The target was a DNA-(apurinic or apyrimidinic site) lyase from Planctomycetia.

Target sequence: MPEGHKTHFLARQHTDWFAGQSLKVTSPQGRFRGDARKVSGRVMDRCEAIGKHLFYHFENDRLIHVHLGRYGKYRMHSTPPPAPVGLVRMRWVGQTWSLDLNGPTTCRVIDRQTREEVIGKLGPDPLAEGSPARKKALVWETVRVSGKPIGALVLDQSVVAGVGNIFRAELFFELGLDPRTPGIELGKATFDSLWKSLVKMMRTGLKYGKIITVTAKEAGAPRATLEGRDRFRVYGKASCPRCDRSIETIEIAARKLYWCPGCQG

Starting nanobody, numbered sequentially along the chain: EVQLVESGGGVVQPGGSLRLSCVASRIPVRFNNMAWYRQTPGNQRDWLATILFGGSTEYADSVKGRFTVSRDNAKNTVYLQMNSLRPEDTALYYCRDTFFDYWGQGTLVTVSS

Folding the sequences together gives this model.
Amino acid sequence: MPEGHKTHFLARQHTDWFAGQSLKVTSPQGRFRGDARKVSGRVMDRCEAIGKHLFYHFENDRLIHVHLGRYGKYRMHSTPPPAPVGLVRMRWVGQTWSLDLNGPTTCRVIDRQTREEVIGKLGPDPLAEGSPARKKALVWETVRVSGKPIGALVLDQSVVAGVGNIFRAELFFELGLDPRTPGIELGKATFDSLWKSLVKMMRTGLKYGKIITVTAKEAGAPRATLEGRDRFRVYGKASCPRCDRSIETIEIAARKLYWCPGCQG
Amino acid sequence: EVQLVESGGGVVQPGGSLRLSCVASRIPVRFNNMAWYRQTPGNQRDWLATILFGGSTEYADSVKGRFTVSRDNAKNTVYLQMNSLRPEDTALYYCRDTFFDYWGQGTLVTVSS
Repeated sequence: MPEGHKTHFLARQHTDWFAGQSLKVTSPQGRFRGDARKVSGRVMDRCEAIGKHLFYHFENDRLIHVHLGRYGKYRMHSTPPPAPVGLVRMRWVGQTWSLDLNGPTTCRVIDRQTREEVIGKLGPDPLAEGSPARKKALVWETVRVSGKPIGALVLDQSVVAGVGNIFRAELFFELGLDPRTPGIELGKATFDSLWKSLVKMMRTGLKYGKIITVTAKEAGAPRATLEGRDRFRVYGKASCPRCDRSIETIEIAARKLYWCPGCQG
Repeated sequence: EVQLVESGGGVVQPGGSLRLSCVASRIPVRFNNMAWYRQTPGNQRDWLATILFGGSTEYADSVKGRFTVSRDNAKNTVYLQMNSLRPEDTALYYCRDTFFDYWGQGTLVTVSS
């Protein structure tokens, strides 16, 4: 499931692989064909990530806007690429590398004004550029007056961008925090700890290209080798690693939240 | 086809050095997570070293200080510099792309008198 660590990782990769190149852009499945024509043959300057959104900057204020959603997947090929596999929404052919995108929820060409409208609805992204102090202050101002549970607030992309269900579960478990705590009841000290932990988790996720919340000591293995659920403390687990009670689920903001009632309740 | 091709293995005396190479085809090593493993007969593959897409490196305790992982993006190649080799370093050495999960075929290193 792509969260903000993944979009930032992809943005760095795709900028490195394709920036400064004229790209042949097509839509093998056809649904992006009209938009592909608007940018095909033009230079892509950079990719940026904001929250769960990717923006590919092309010449003349044209951008490709991608949101991977639950199922969006990129595949890399050396140029020339093979026959498309599955329903490829967008294909790029660059000088050395080619890229296929399957299954995004959004894949469209937009202008700069539309980009500004999209990002204007988002809260701060902990991994994006900008003042760390200002980002923290903006999120705190929303949290400290809200009657909504903190478990809903951290998933709200208008409050903080790029946090999804895995970061949410792992964050509250790390803090021993009841996810049902209303924002207005959280307190500044708890928020400071939450923010510090969130930024650290997201930076670690970006560093490894995958979410890893356990330490090497906890896992009994180096972090670089961890795969699947061995990367997590609580997400998708049956038993609590701290107290051995059953991990339970509650629904907050229409999504399942894994938590330990003994440690967090 | 994606291929990772290791080379540079051979026979070396204890205390010697070797540099292994892993040439990647059809995937970039640049901005990718690449790792080295080794395997002796009848045993599981042991992780040795990883170079993360941002350039940070991590090593197993058994090789820390003796082995160095690096990459040359222009040659699309990852290296493992192995110094102060010991007989217990005798193994088949594999390169792995841990992001896309591809493995090489391995290159044999024998450390003996």

All structures and outcomes below are computed predictions, and none was checked by experiment.

The first mutant, with arginine in place of Leu52 in CDR2, ranked worse than the starting nanobody. Leu52 had rested against the target's Lys207 and Tyr208, whereas the mutant could not be docked with confidence. A positive charge beside that lysine was probably a poor substitute for a compact hydrophobic group.

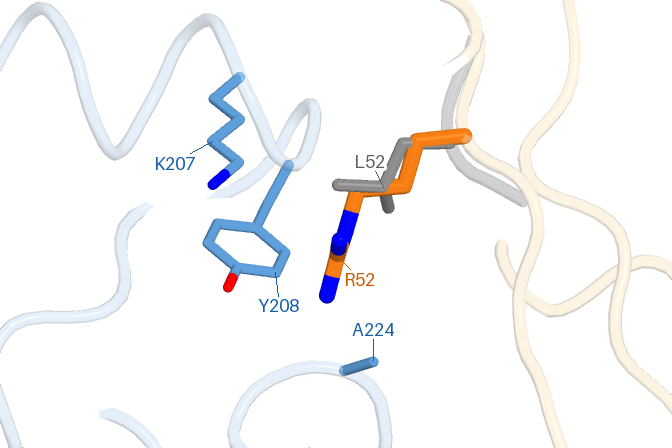
Arginine in place of Leu52, overlaid on the parent's pose near Lys207, Tyr208 and Ala224, with the old side chain gray, the new one orange and target residues blue. In every panel, a dashed line is a polar contact in that particular model; the text goes by what most predictions agree on, which may be fewer bonds.

Tryptophan in place of Phe53, also in CDR2, was predicted to boost binding greatly. The phenylalanine had lain against the target's helical residues Phe9, Leu206 and Lys207. Tryptophan packed against Phe9, Arg12 and Leu206 and hydrogen-bonded to the backbone of Leu206 and Lys207. Its ring NH, which phenylalanine lacks, likely suited these exposed backbone groups. This mutant became the parent.

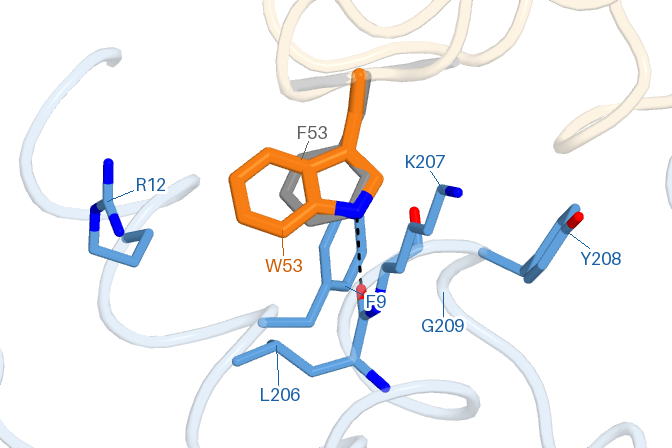
Tryptophan in place of Phe53, with target residues Phe9, Arg12 and Leu206 through Gly209.

With asparagine in place of both Pro28 in CDR1 and Glu58 in CDR2, the nanobody was a much poorer predicted binder. Pro28 had nestled against the target's Trp17, Met76 and Trp97, while Glu58 had packed against and hydrogen-bonded to target Tyr208. No reliable binding pose emerged, and either mutation could have been responsible.

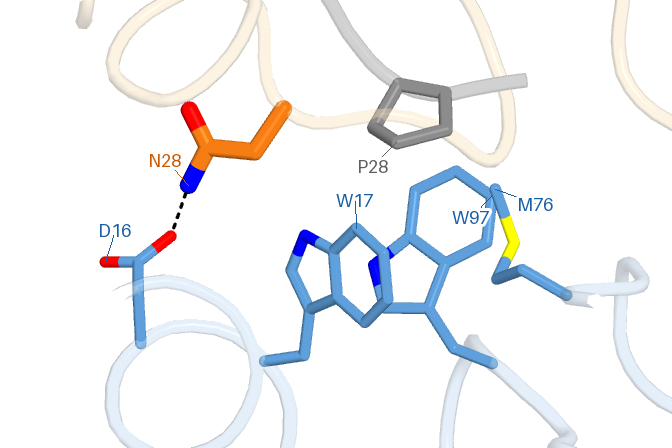
Asparagine in place of Pro28, with the target's Asp16, Trp17, Met76 and Trp97.

Proline in place of Arg30 in CDR1 was predicted to destabilize the complex severely. Arg30 had formed a salt bridge with the target's Asp16 and used its backbone to hydrogen-bond to Trp17. Proline has neither a charge nor a backbone NH and restricts loop shape, any of which might explain why the mutant's placement was uncertain.

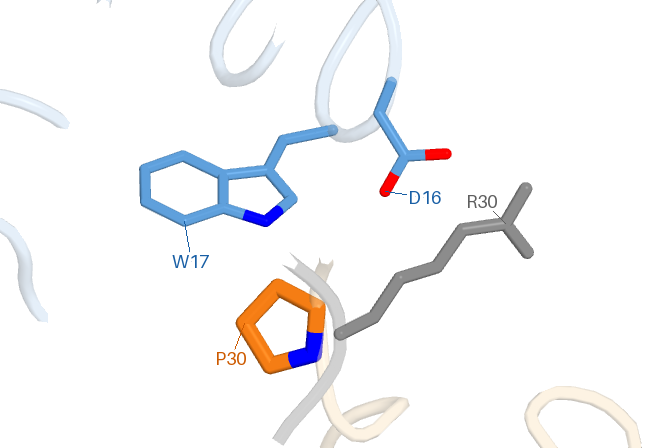
Proline in place of Arg30, beside the target's Asp16 and Trp17.

Next came asparagine in place of Arg26 and tyrosine in place of Pro28, a CDR1 pair that ranked worse. Asn26 kept the hydrogen bond to target Ser78 but lost the packing against it. Tyr28 still touched the target's Trp17 and Trp97 and added a hydrogen bond to Asp16, but gave up Met76. The new bond apparently did not repay the lost packing or the loss of proline's rigidity.

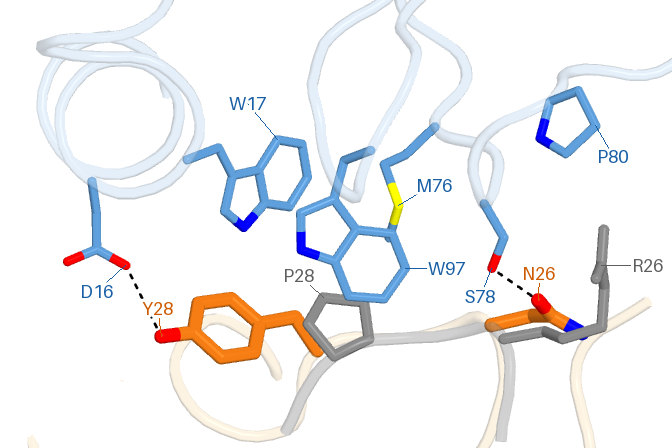
Asparagine in place of Arg26 and tyrosine in place of Pro28, with the target's Asp16, Trp17, Met76, Ser78, Pro80 and Trp97.

In CDR3, glutamate in place of Thr98 and tyrosine in place of Phe100 made a far better predicted binder. Thr98 had no consistent partner, whereas Glu98 formed a salt bridge with Lys210 in a target loop. Phe100 had only grazed Met76 on a target strand, and Tyr100 settled against it. The binder's Phe31 also gained contact with target Phe9. Charge pairing and closer packing may each have contributed, and both mutations were carried forward.

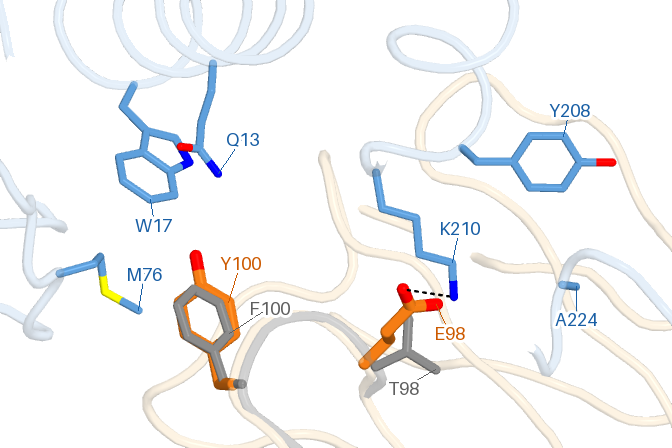
Glutamate in place of Thr98 and tyrosine in place of Phe100, with the target's Gln13, Trp17, Met76, Tyr208, Lys210 and Ala224.

Isoleucine in place of Phe99 in CDR3 was expected to hurt. The phenylalanine had spanned the target's Phe9 and Gly209, but isoleucine reached only Phe9, and the binder's Phe31 lost its own contact there. A broad ring seemed to fill this space better than a branched chain.

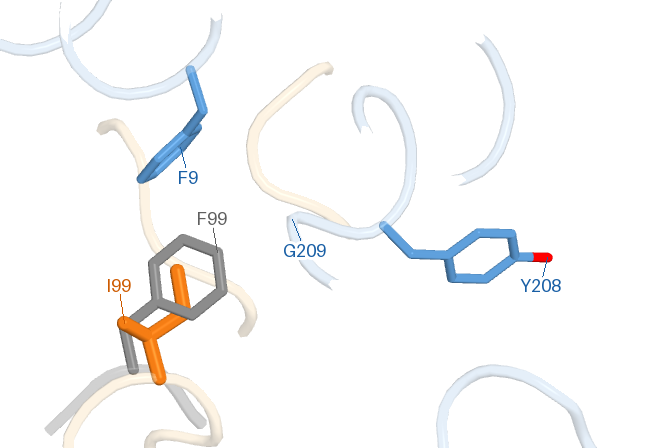
Isoleucine in place of Phe99, near the target's Phe9, Tyr208 and Gly209.

The mutant with serine in place of Arg26 and asparagine in place of Phe31, both in CDR1, ranked better. Position 26 exchanged its contacts with target Ser78 for a main-chain hydrogen bond with His77. Phe31 had leaned on the target's Phe9, Arg12, Gln13 and Asp16, a largely polar stretch of helix. Asn31 stayed against Asp16, hydrogen-bonded to it, and bonded through its backbone to Gln13. Nearby, the binder's Ile27 and Arg30 gained contacts with Trp17, and Asn32 with Gln13. The smaller residues may together have let the loop sit closer, and this became the new parent.

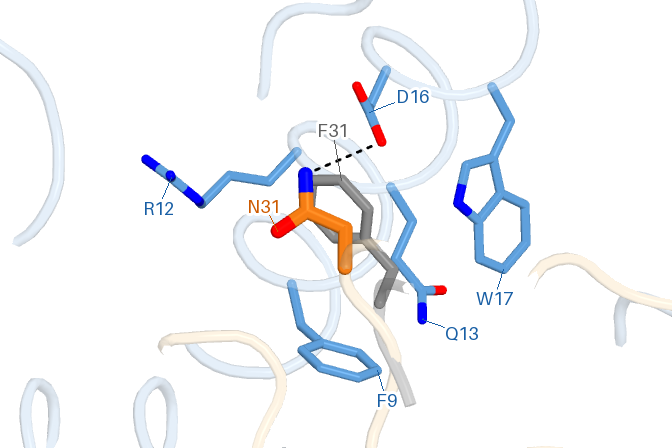
Asparagine in place of Phe31, with the target's Phe9, Arg12, Gln13, Asp16 and Trp17.

Asparagine in place of Glu58, combined with arginine in place of Phe99, was predicted to diminish binding sharply. In the parent, Glu58 hydrogen-bonded to the target's Tyr208 and the backbone of Arg223 and Ala224, while Phe99 packed against Lys6, Phe9 and Leu10. The mutant had no dependable pose. Asparagine may have been too short, or arginine unwelcome near Lys6.

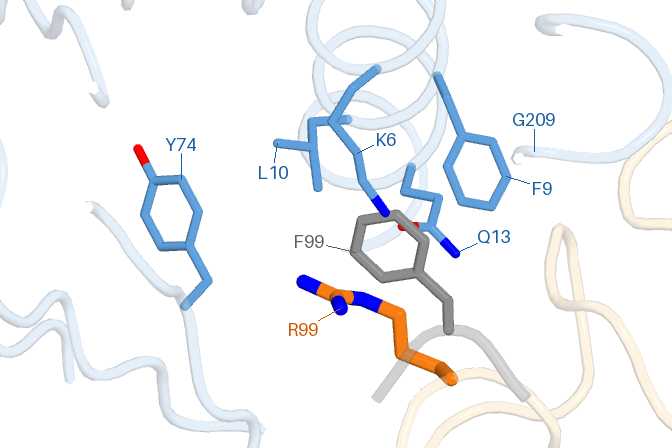
Arginine in place of Phe99, with the target's Lys6, Phe9, Leu10, Gln13, Tyr74 and Gly209.

Leucine in place of Tyr100 ranked far worse. In this parent the tyrosine hydrogen-bonded to the target's Gln13 and His14 and packed against Trp17, Tyr74 and Met76. Leucine merely brushed Tyr74 and Met76, and the binder's Asn33, Tyr37 and Tyr102 lost contacts too. This site between helix and strand appeared to need a large ring with a polar tip.

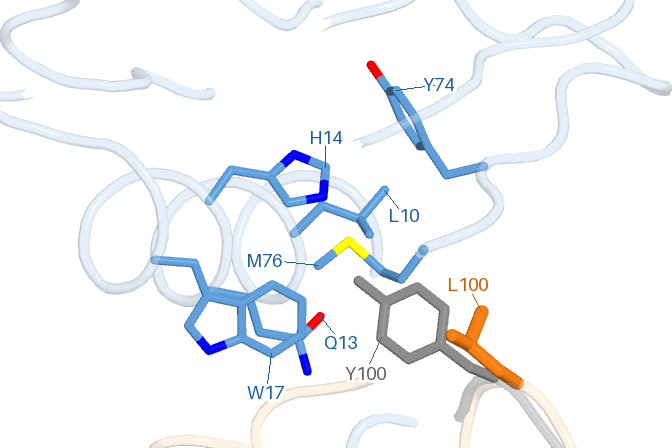
Leucine in place of Tyr100, among the target's Leu10, Gln13, His14, Trp17, Tyr74 and Met76.

A much poorer predicted binder resulted from arginine in place of Glu58 and asparagine in place of Phe99. Arg58 still touched target Ala224 but lost glutamate's hydrogen bonds and brought a positive charge close to Lys207. Asn99 retained only Phe9 among the ring's partners, and the binder's Asn33 and Thr50 lost packing. Repulsion and reduced hydrophobic contact were both plausible causes.

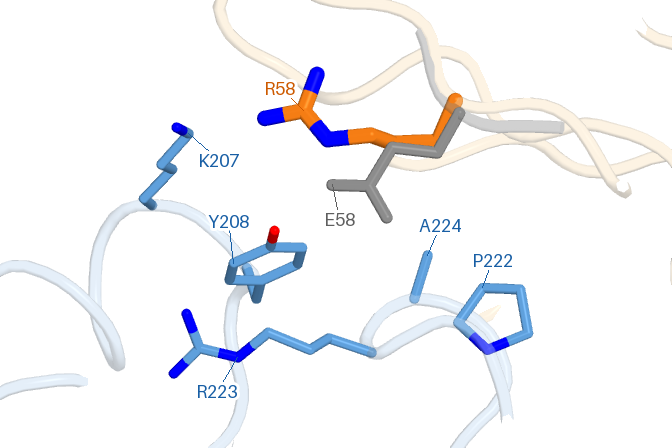
Arginine in place of Glu58, with the target's Lys207, Tyr208, Pro222, Arg223 and Ala224.

Leucine in place of Pro28, with tyrosine in place of Thr50 in CDR2, was expected to hurt considerably. Pro28 had touched the target's Trp17 and Trp97, and Thr50 its Ala224. The larger residues may have crowded these sites, but without a trustworthy pose the cause remained open.

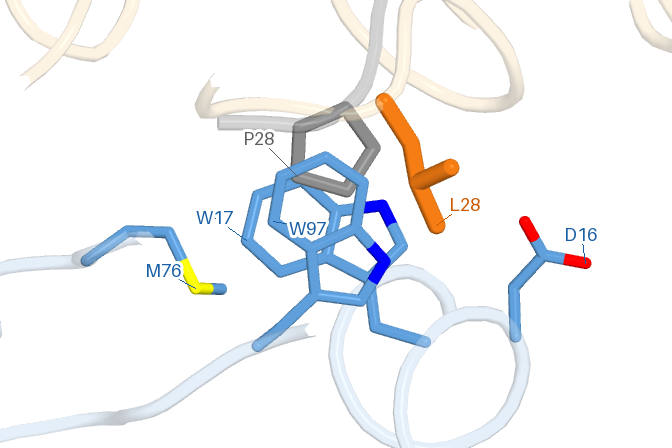
Leucine in place of Pro28, near the target's Asp16, Trp17, Met76 and Trp97.

Histidine in place of Trp53 left predicted binding essentially unchanged, and the parent was kept. Histidine packed only against target Phe9, losing Arg12, Leu206 and Lys207 as packing partners, yet preserved the hydrogen bonding to the backbone of Leu206 and Lys207. This suggested that a ring NH mattered more here than size.

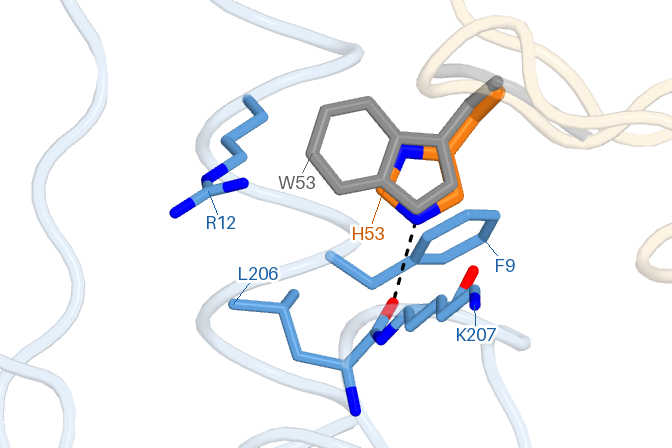
Histidine in place of Trp53, with the target's Phe9, Arg12, Leu206 and Lys207.

Phenylalanine in place of Trp53 and leucine in place of Glu98 ranked far worse. Phe53 packed against the target's Phe9, Arg12 and Gln13 without bonding to the Leu206 and Lys207 backbone, and Leu98 lost the salt bridge to Lys210. The binder's Glu58 gained a salt bridge with Lys207, and Phe99 touched Gly209, but Glu58 lost its bonds to the target backbone and Tyr37 its bond to Glu227. The result fitted the earlier preference at position 53, though it did not isolate the role of Glu98.

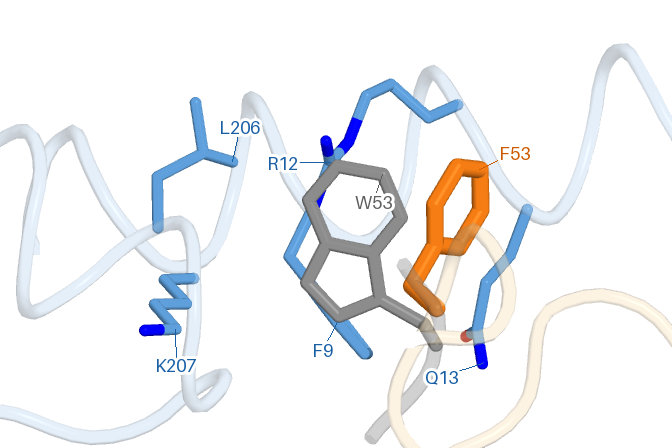
Phenylalanine in place of Trp53, with the target's Phe9, Arg12, Gln13, Leu206 and Lys207.

The best design overall carried Ser26, Asn31, Trp53, Glu98 and Tyr100, and ranked far better than the starting nanobody, with a confidently modelled interface.

Final sequence: EVQLVESGGGVVQPGGSLRLSCVASSIPVRNNNMAWYRQTPGNQRDWLATILWGGSTEYADSVKGRFTVSRDNAKNTVYLQMNSLRPEDTALYYCRDEFYDYWGQGTLVTVSS

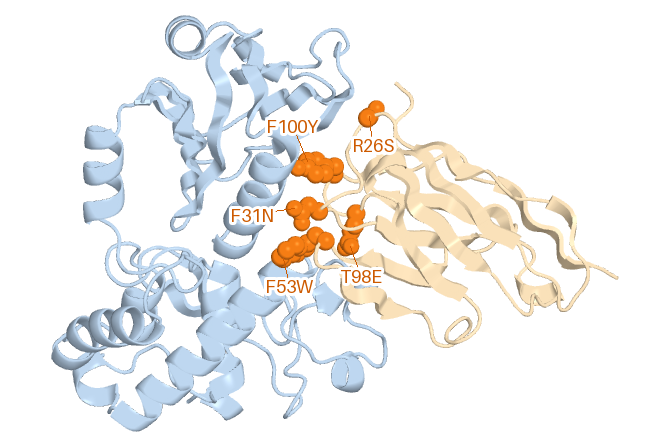
The final complex, with the target pale blue, the binder pale orange and side chains that differ from the start as orange spheres.

Against this target, the predictions favored aromatic residues around the N-terminal helix: a hydrogen-bond-donating ring at binder position 53, phenylalanine at 99, and tyrosine at 100. They also favored leucine at 52 and arginine at 30, facing target Asp16. Support for proline at 28, small polar residues at 26 and 31, and glutamate at 58 and 98 came only from paired mutations. Changes to avoid, by these predictions, were positive charge near target Lys207, proline at 30, aliphatic replacements at 99 or 100, and loss of the ring NH at 53.